Q: What is the target?

A: It is a cupredoxin domain-containing protein from Actinomycetes, possibly just one domain of it. The binder is an antibody Fv. All structures and outcomes here are computed, and none is an experimental measurement.

Q: The target sequence is: MTITVHVGAVVTWTNADQDSHTVTSVPPASQLQSPALNTSGVYRHTFTAAGTYAYLCTIHPFMTGTVVVTR
The starting antibody is: VH: EVQLQQSGPELVKPGASVKMSCKASGYTSTTDLMHWVKQKPGQGLEWIGYINLYYGTIKYNEKFKGKATLTSDKSSSTAYMELSSLTSEDSAVYYCARGLALEYWGQGTLVTVSA VL: DIVMTQSPATLSVTPGDRVSLSCRASQSIIVFLHWYRQKSHESPRLLIKYATVLESGIPSRFSGSGSGSDFTLSINSVEPEDVGVYYCQNSYGSSLTFGSGTKLEIK

Predicted complex (target, then binder):
């Protein structure tokens, strides 16, 4: 899943599933490092630089996403 | 250091089942996936599936549903794969591999299906 | 399934050569691409993860580049120990898929 936001945006991930998930940056990036989020768990991150930020769930690595940050 | 020790070679008859093991040394974490990979003699690599050693969740390659069954034993840090209804097409080396990018590989288990 | 196409199938080189191995995905996999080398009678070994990240313990002569659907593994000065089959592997799709491999030989 890809979302696009402007620099300075706060992105919120909410786990609506019964399974636990993480929001974890794809190396070499490290900006996203959530703990395991149980049901209704929330992780927030503020993006301060333009760029493309790929991430995955480390528990279910086929679950991937991208945040595109524009000026 | 992570090491993976796989069970020894198997010589089995068509129609039978075989269950092999992969014992991991080192600690287990929430990101600790154990993958299984098939390699027929002289051929490439084919992903079978993974099991999460901490959560027990499983993902199969659809091609191997009904053929392969993945299980694990948390107390011994051991993953298992059972292959059922064996045919000559199942003769291969089967590897276990650990990590998000398959960072660590076992030595392989040779399965030979022969009448 | 995402099809991974590797070329060439075989590459014969002289020690010291700079070589490039190609891997193409049938759709964009962003950077979810990994490279492995398998020496004769050995298990595969991870070289590069996420297209560009060199795995710990792998010589710096190896590097990876690309994103989207076109990826390259480069060896800037081939050594005799680099003989083997190189596989790329997609981890973006719902099934992990490997390319068919590039066999690297020394002349």
């Amino acid at each position: 899943m890809t979302i696009t936001v402007h620099v300075g945006a706060v992105v919120t991930w909410t786990n609506a599933d019964q399974d636990s998930h993480t929001v974890t940056s794809v190396p070499p990036a490290s900006q996203l490092q959530s703990p395991a989020l149980n049901t209704s768990g929330v992780y927030r991150h503020t993006f301060t630089a333009a760029g493309t930020y790929a991430y995955l769930c480390t528990i279910h690595p086929f679950m991937t996403g991208t945040v595109v940050v524009t000026r | 250091e992570v090491q993976l020790q796989q069970s020894g070679p198997e010589l089995v008859k068509p129609g039978a089942s075989v269950k092999m093991s992969c014992k991991a040394s080192g600690y287990t974490s929430t990101t600790d996936l154990m993958h299984w990979v098939k390699q027929k003699p002289g051929q490439g690599l084919e992903w079978i599936g993974y099991i999460n050693l901490y959560y027990g969740t499983i993902k199969y390659n659809e091609k191997f549903k009904g053929k392969a069954t993945l299980t694990s034993d948390k107390s011994s840090s051991t993953a298992y794969m059972e292959l059922s209804s064996l045919t000559s097409e199942d003769s291969a080396v089967y590897y276990c591999a650990r990590g998000l990018a398959l960072e660590y590989w076992g030595q392989g288990t040779l399965v030979t299906v022969s009448a | 399934d995402i099809v991974m196409t590797q070329s060439p199938a075989t590459l014969s080189v002289t020690p010291g050569d700079r070589v490039s191995l190609s891997c193409r995905a049938s759709q964009s996999i962003i950077v979810f691409l990994h490279w492995y080398r398998q020496k004769s009678h050995e298990s595969p070994r991870l070289l590069i993860k996420y297209a560009t990240v060199l795995e710990s313990g792998i010589p710096s002569r190896f590097s990876g580049s690309g994103s989207g659907s076109d990826f390259t593994l480069s060896i800037n000065s081939v050594e005799p120990e680099d003989v083997g089959v190189y596989y790329c592997q997609n981890s973006y799709g719902s099934s992990l898929t490997f390319g068919s491999g590039t066999k690297l030989e020394i002349k």
Where is the site?

A: It spans the target's loop residues T58, I59, H60, P61 and F62, the nearby strand residues A54, L56, T64 and T66, and another loop carrying V26, P27 and P28. Much of this surface is nonpolar. Numbering runs sequentially along each chain, with no antibody scheme. Binder residues are labelled heavy or light, and unlabelled residues are the target's.

Q: How does the starting design sit there?

A: Heavy T31, L33, Y50, Y55, K59 and L100 surround the target's T58 to F62 loop. Light F32, Y50, V53 and Y92 cover the strands and the target's V26 to P28 loop. Each trial modifies the best design so far and is compared with it.

Q: What comes of the first trial, heavy T31N with heavy T57V?

A: The modelled interface is essentially unchanged, so the starting design stays. Heavy position 31, in CDR-H1, gives up its contact with T58, while the new valine in CDR-H2 only grazes I59 and H60. Either both changes matter little or they offset each other.

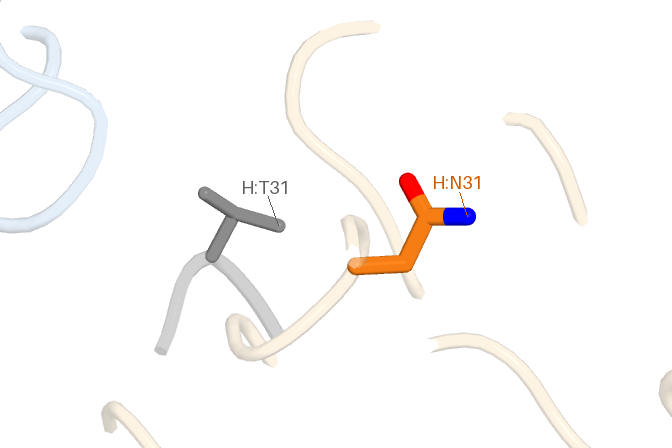
Heavy T31N, with the old binder laid onto the new pose, shows the old side chain in gray and the new in orange; target residues, blue in close-ups, are too distant to appear. Throughout, dashed lines are the polar contacts of just the one model drawn; the discussion ignores those that don't recur across predictions.

Q: What about heavy T30S with light I30L?

A: The predicted effect is neutral, and neither swap is kept. Heavy T30 only brushes I59, and serine drops that contact. In CDR-L1, light I30 skims A54 and T66, and leucine skims just T66. Both positions seem peripheral enough to tolerate similar side chains.

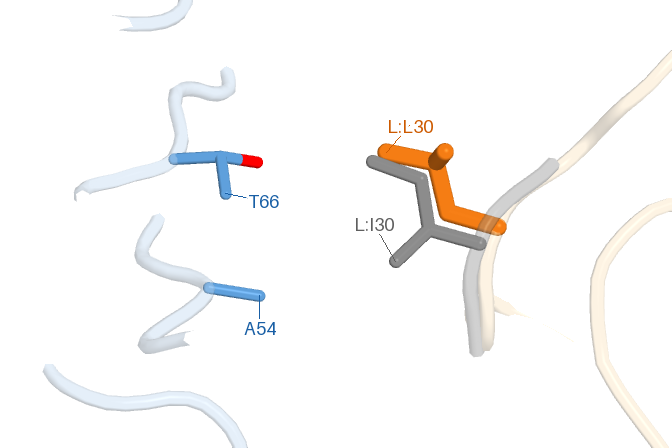
Light I30L is shown with target A54 and T66.

Q: And heavy T31A with light G93S?

A: The modelled interface holds level, so the starting design remains. Alanine loses the T58 contact, and light position 93, in CDR-L3, stays at the fringe of F62. Heavy W47 and light L96 gain contact with F62. Heavy T31 has now been replaced twice without a net cost, suggesting a minor role.

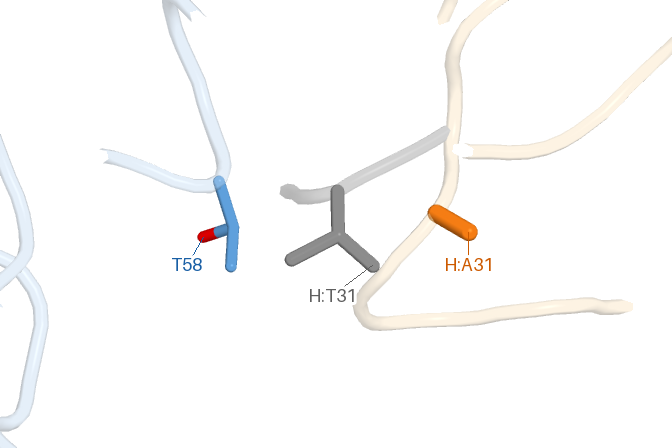
Heavy T31A is shown with target T58.

Q: What happens with light F32E and light Y50F?

A: The predicted effect is strongly negative, and both are dropped. Light F32 had rested against V26, L56 and T64, and light Y50, in CDR-L2, against V26, P27 and L56. The variant cannot be placed reliably, so its contacts are unknown. Burying a charged glutamate on this nonpolar patch is a plausible cause, though the lost tyrosine hydroxyl could contribute.

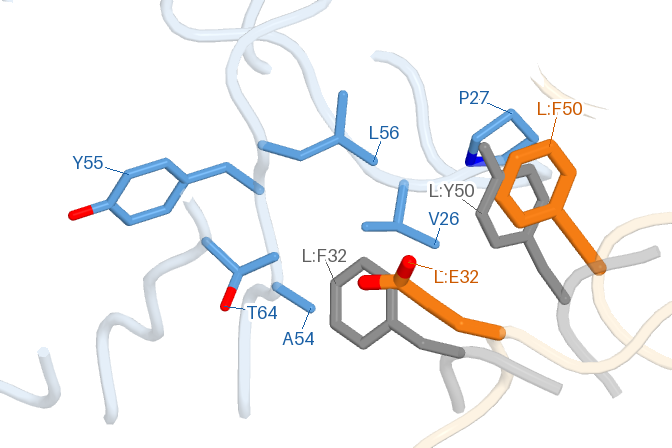
Light F32E and light Y50F are shown with target V26, P27, A54, Y55, L56 and T64.

Q: How do heavy Y50S and light V53T fare?

A: The modelled interface deteriorates, and the pair is discarded. Serine cannot reach P61 and F62, which the CDR-H2 tyrosine covered. Threonine, shaped like valine but polar, loosens the CDR-L2 contact with P27 and P28. Heavy L100 gains L56, but the lost nonpolar contact probably outweighs that.

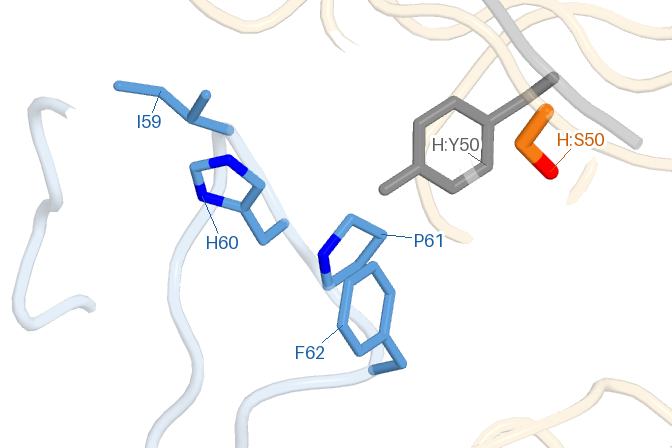
Heavy Y50S is shown with target I59, H60, P61 and F62.

Q: What do heavy T30K and light F32I do?

A: Their predicted effect is negative, so neither stays. Isoleucine at light 32 keeps V26 but loses L56 and T64, suggesting that a nonpolar side chain also needs the ring's breadth here. The lysine makes no lasting contact where threonine brushed I59, and heavy Y50 slips off F62.

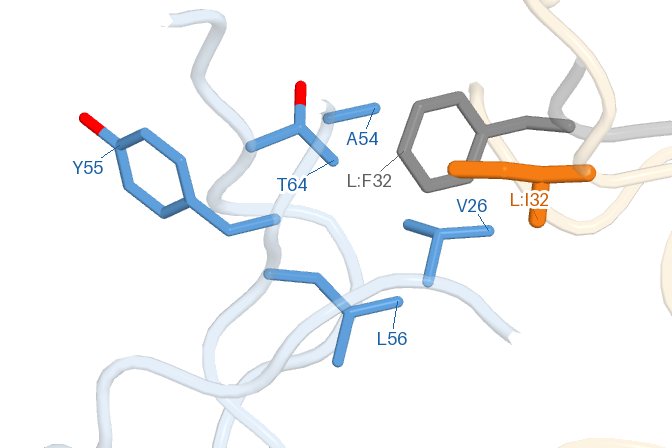
Light F32I is shown with target V26, A54, Y55, L56 and T64.

Q: What about heavy Y50L, heavy T57V and light S94G together?

A: The modelled interface improves, making this the best design so far. Leucine keeps the tyrosine's contacts with P61 and F62, and heavy V57 settles against H60 and F62, which the threonine did not reach. Heavy L100 adds L56, while light position 94 still only grazes F62. The same valine made little contact beside tyrosine in the first trial, so the smaller leucine may give it room, though no swap is isolated.

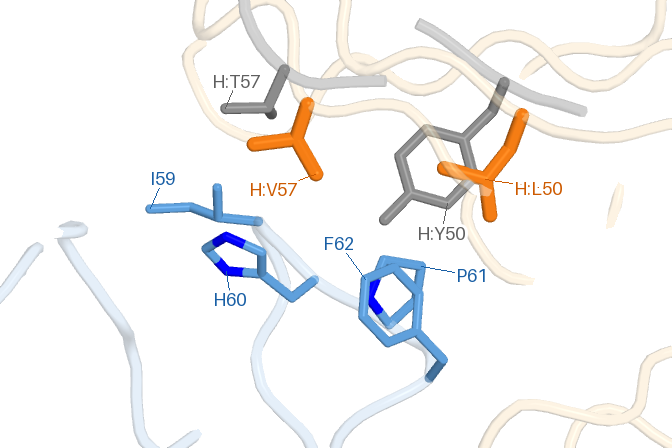
Heavy Y50L and heavy T57V are shown with target I59, H60, P61 and F62.

Q: And heavy K59T alone?

A: Here the predicted effect is negative, and the lysine stays. Threonine still meets F62, and heavy W47 and light L96 gain contact with that ring, but heavy V57 loses it. The long hydrocarbon stem of lysine may help seat F62 against this part of CDR-H2.

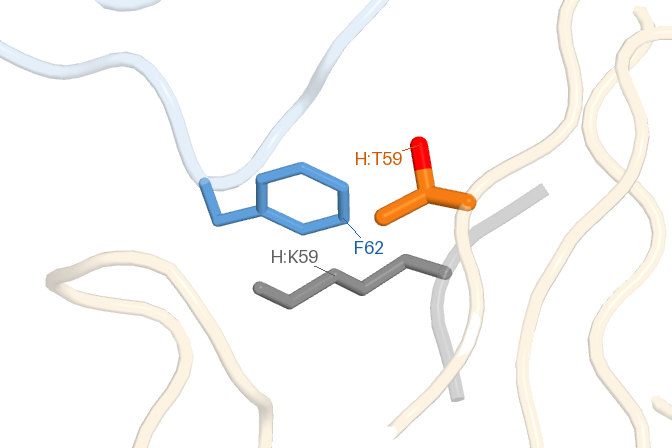
Heavy K59T is shown with target F62.

Q: What follows from heavy L102F with light S91T?

A: The predicted effect is positive, and both are carried forward. Heavy position 102, in CDR-H3, has no lasting target contact before or after. Light T91, in CDR-L3, skims T64 as well as the P61 that serine skimmed. Such small changes don't explain the gain; better support of the binder's own loops is one possibility.

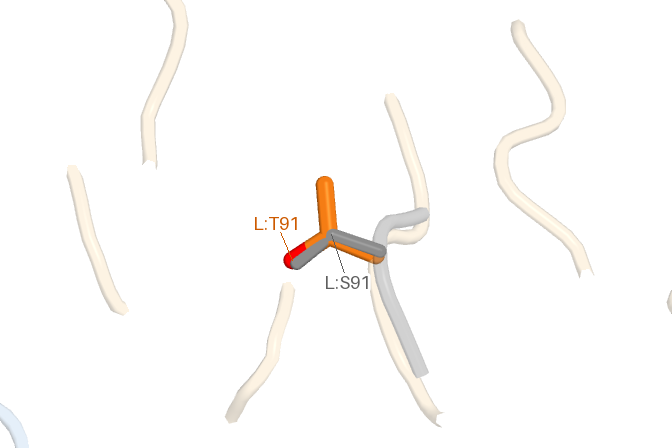
Light S91T is shown, with no target residue near enough to draw.

Q: How about heavy L50I, heavy N52Y and light V53P?

A: The modelled interface deteriorates sharply, and none is kept. Isoleucine holds P61 but loses F62. Heavy N52, in CDR-H2, had a hydrogen bond to the I59 backbone, whereas tyrosine merely lies against that residue. Proline still meets P27 and P28, and heavy L100 loses L56. The missing hydrogen bond and F62 contact are both plausible causes.

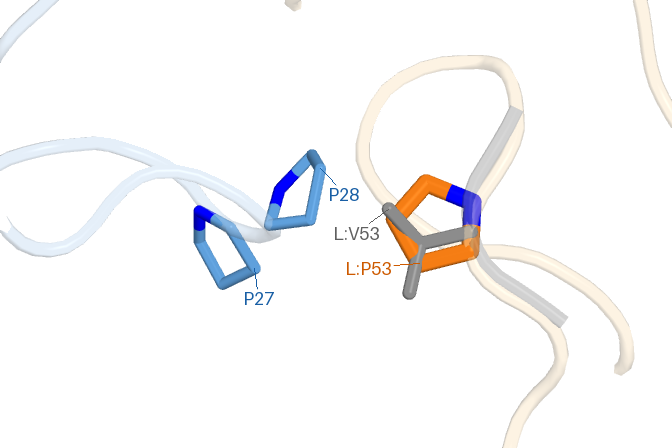
Light V53P is shown with target P27 and P28.

Q: What of heavy N52M, light I30L and light F32T?

A: The predicted effect is strongly negative, so all are set aside. No dependable arrangement emerges for this complex. Methionine cannot replace the asparagine's hydrogen bond to I59, and threonine is probably too small to span V26, A54, L56 and T64 as light F32 does. Light I30L was tolerated earlier, making it the least likely cause.

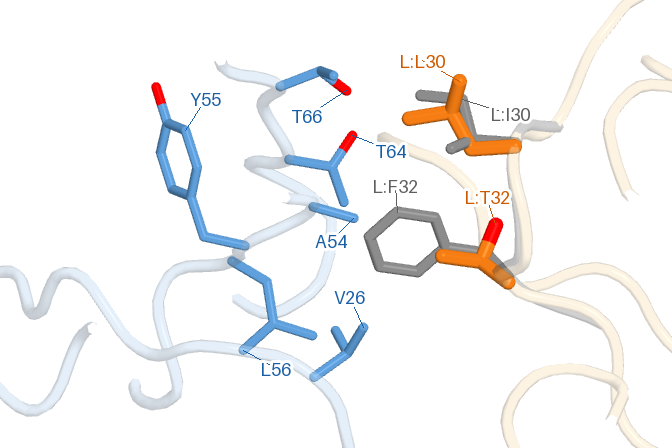
Light F32T and light I30L, laid onto the earlier design's pose, are shown with target V26, A54, Y55, L56, T64 and T66.

Q: And heavy Y55W, light Y50R and light G94Q?

A: The modelled interface deteriorates greatly, and these are dropped too. The variant's position on the target is uncertain, so only the old contacts offer clues. Tryptophan adds bulk where heavy Y55 met I59, arginine brings charge where light Y50 met V26 and P27, and glutamine adds a side chain near F62. Any of these could disturb the fit.

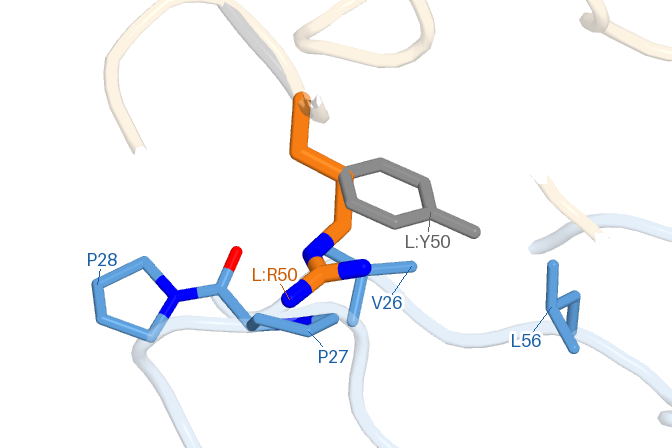
Light Y50R, laid onto the earlier design's pose, is shown with target V26, P27, P28 and L56.

Q: What does light V53I do by itself?

A: Its predicted effect is negative, so valine remains. Both residues lie against P27 and P28, and the contacts don't explain the difference. The rigid proline pair may leave little room for an extra carbon.

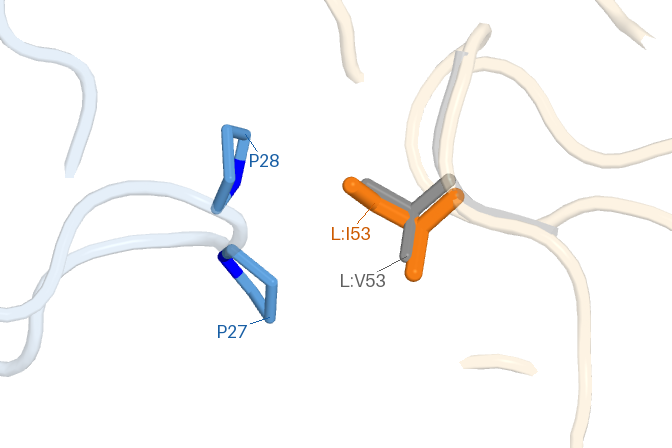
Light V53I is shown with target P27 and P28.

Q: What about light I30N with light V53M?

A: The modelled interface deteriorates markedly, and neither is adopted. Asparagine forms a hydrogen bond to T66 in place of isoleucine's faint contacts with A54 and T66, and methionine still meets P27 and P28. The contacts alone don't account for the drop. A hydrogen bond at the edge may gain little over one to water, and methionine may be too long for the space.

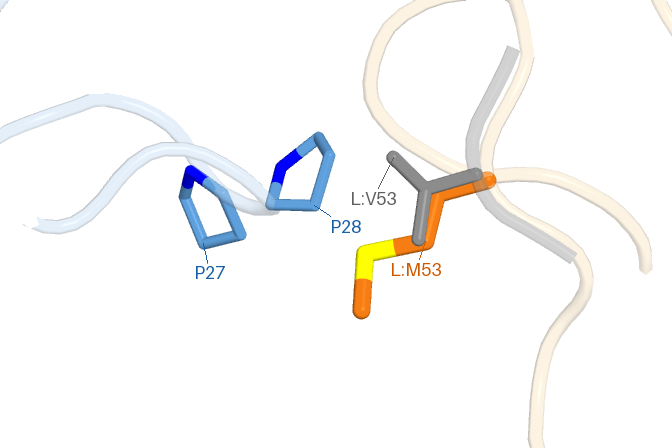
Light V53M is shown with target P27 and P28.

Q: How does heavy L33I fare?

A: The modelled interface improves, and this becomes the best design so far. Both side chains rest on P61 from CDR-H1, so no new contact explains the gain. Isoleucine branches closer to the backbone, which may fit the proline ring better or steady the loop.

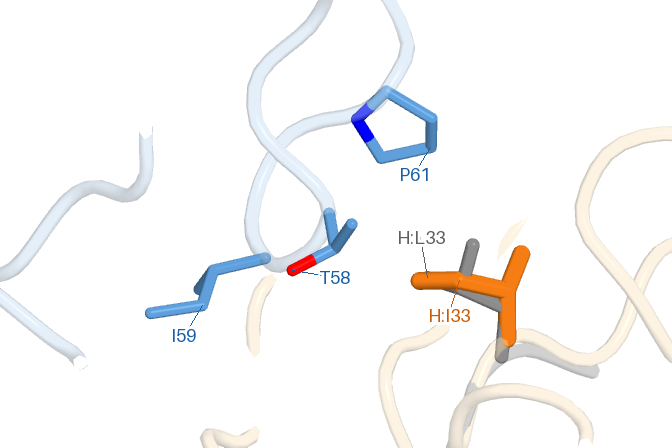
Heavy L33I is shown with target T58, I59 and P61.

Q: What happens with heavy Y55G and light T91S?

A: The predicted effect is negative, and both are left behind. Glycine removes the ring that lay against I59. Heavy N52 also loses its hydrogen bond, heavy T31 leaves T58, and heavy L100 leaves L56. Light position 91 grazes T64 either way. The tyrosine may brace neighbouring contacts, although undoing light S91T could also cost something.

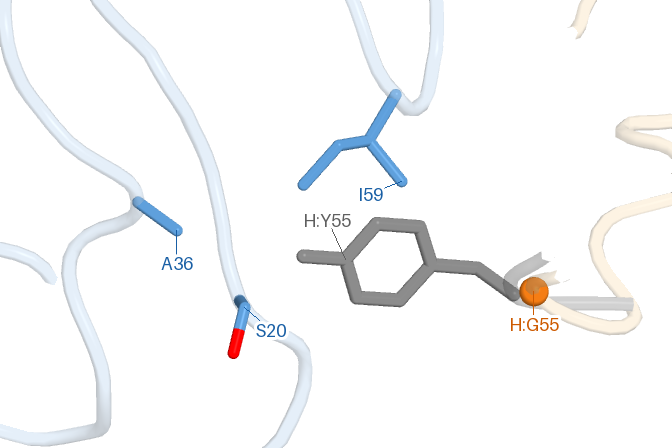
Heavy Y55G is shown with target S20, A36 and I59.

Q: And heavy L50G, heavy N52G and heavy Y55V?

A: A large negative effect is predicted, so none is retained. The glycines give up P61, F62 and the hydrogen bond to I59, which valine only brushes. Heavy T31 gains I59, and heavy H35 and W47 gain F62, but heavy L100 loses L56 and light Y92 loses T64. The binder seems to shift without replacing what CDR-H2 supplied.

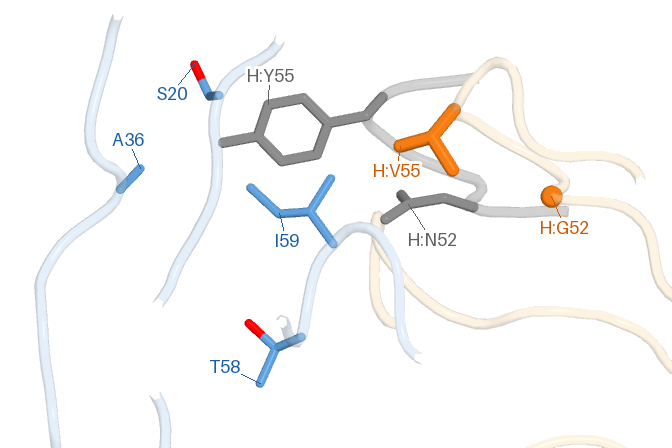
Heavy Y55V and heavy N52G are shown with target S20, A36, T58 and I59.

Q: What about heavy L50Y with light T91S?

A: The modelled interface deteriorates steeply, and the best design so far stands. Tyrosine meets P61 and F62 as leucine did, and serine skims P61 as well as T64. However, heavy V57 loses F62, and the light G93 backbone loses a hydrogen bond to T64. This fits the idea that tyrosine crowds the valine, though both swaps restore starting residues and either could contribute.

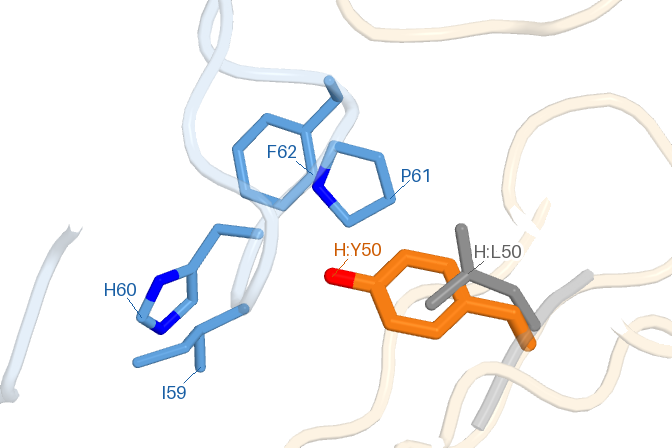
Heavy L50Y is shown with target I59, H60, P61 and F62.

Q: Which design is best overall?

A: It carries heavy L33I, Y50L, T57V and L102F, plus light S91T and S94G. Its modelled interface is confidently placed and improves greatly on the start. Its sequence is: VH: EVQLQQSGPELVKPGASVKMSCKASGYTSTTDIMHWVKQKPGQGLEWIGLINLYYGVIKYNEKFKGKATLTSDKSSSTAYMELSSLTSEDSAVYYCARGLAFEYWGQGTLVTVSA VL: DIVMTQSPATLSVTPGDRVSLSCRASQSIIVFLHWYRQKSHESPRLLIKYATVLESGIPSRFSGSGSGSDFTLSINSVEPEDVGVYYCQNTYGGSLTFGSGTKLEIK

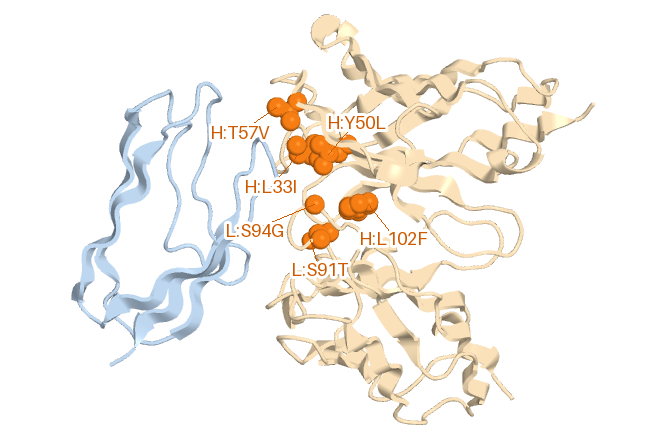
The final complex shows the target in pale blue and the binder in pale orange, with side chains that differ from the start as orange spheres.

Q: What does this target want from a binder?

A: The predictions favor closely fitted nonpolar side chains around the target's T58 to F62 loop: heavy I33 on P61, heavy L50 on P61 and F62, heavy V57 on H60 and F62, and heavy L100 across L56, T58 and P61. They also favor the long heavy K59 beside F62, the heavy Y55 ring on I59, and heavy N52 hydrogen bonding to the I59 backbone.

On the other side, they favor aromatic rings at light 32, across V26, A54, L56 and T64, and at light 50, against V26 and P27. Compact light V53 suits P27 and P28, while light Y92 and the light G93 backbone engage T64.

They disfavor charged or smaller residues in place of those light-chain rings, longer side chains at light 53, and stripping CDR-H2 of its contacts. Much of this is inferred from combined swaps; only the preferences for heavy I33, heavy K59 and light V53 come from single ones.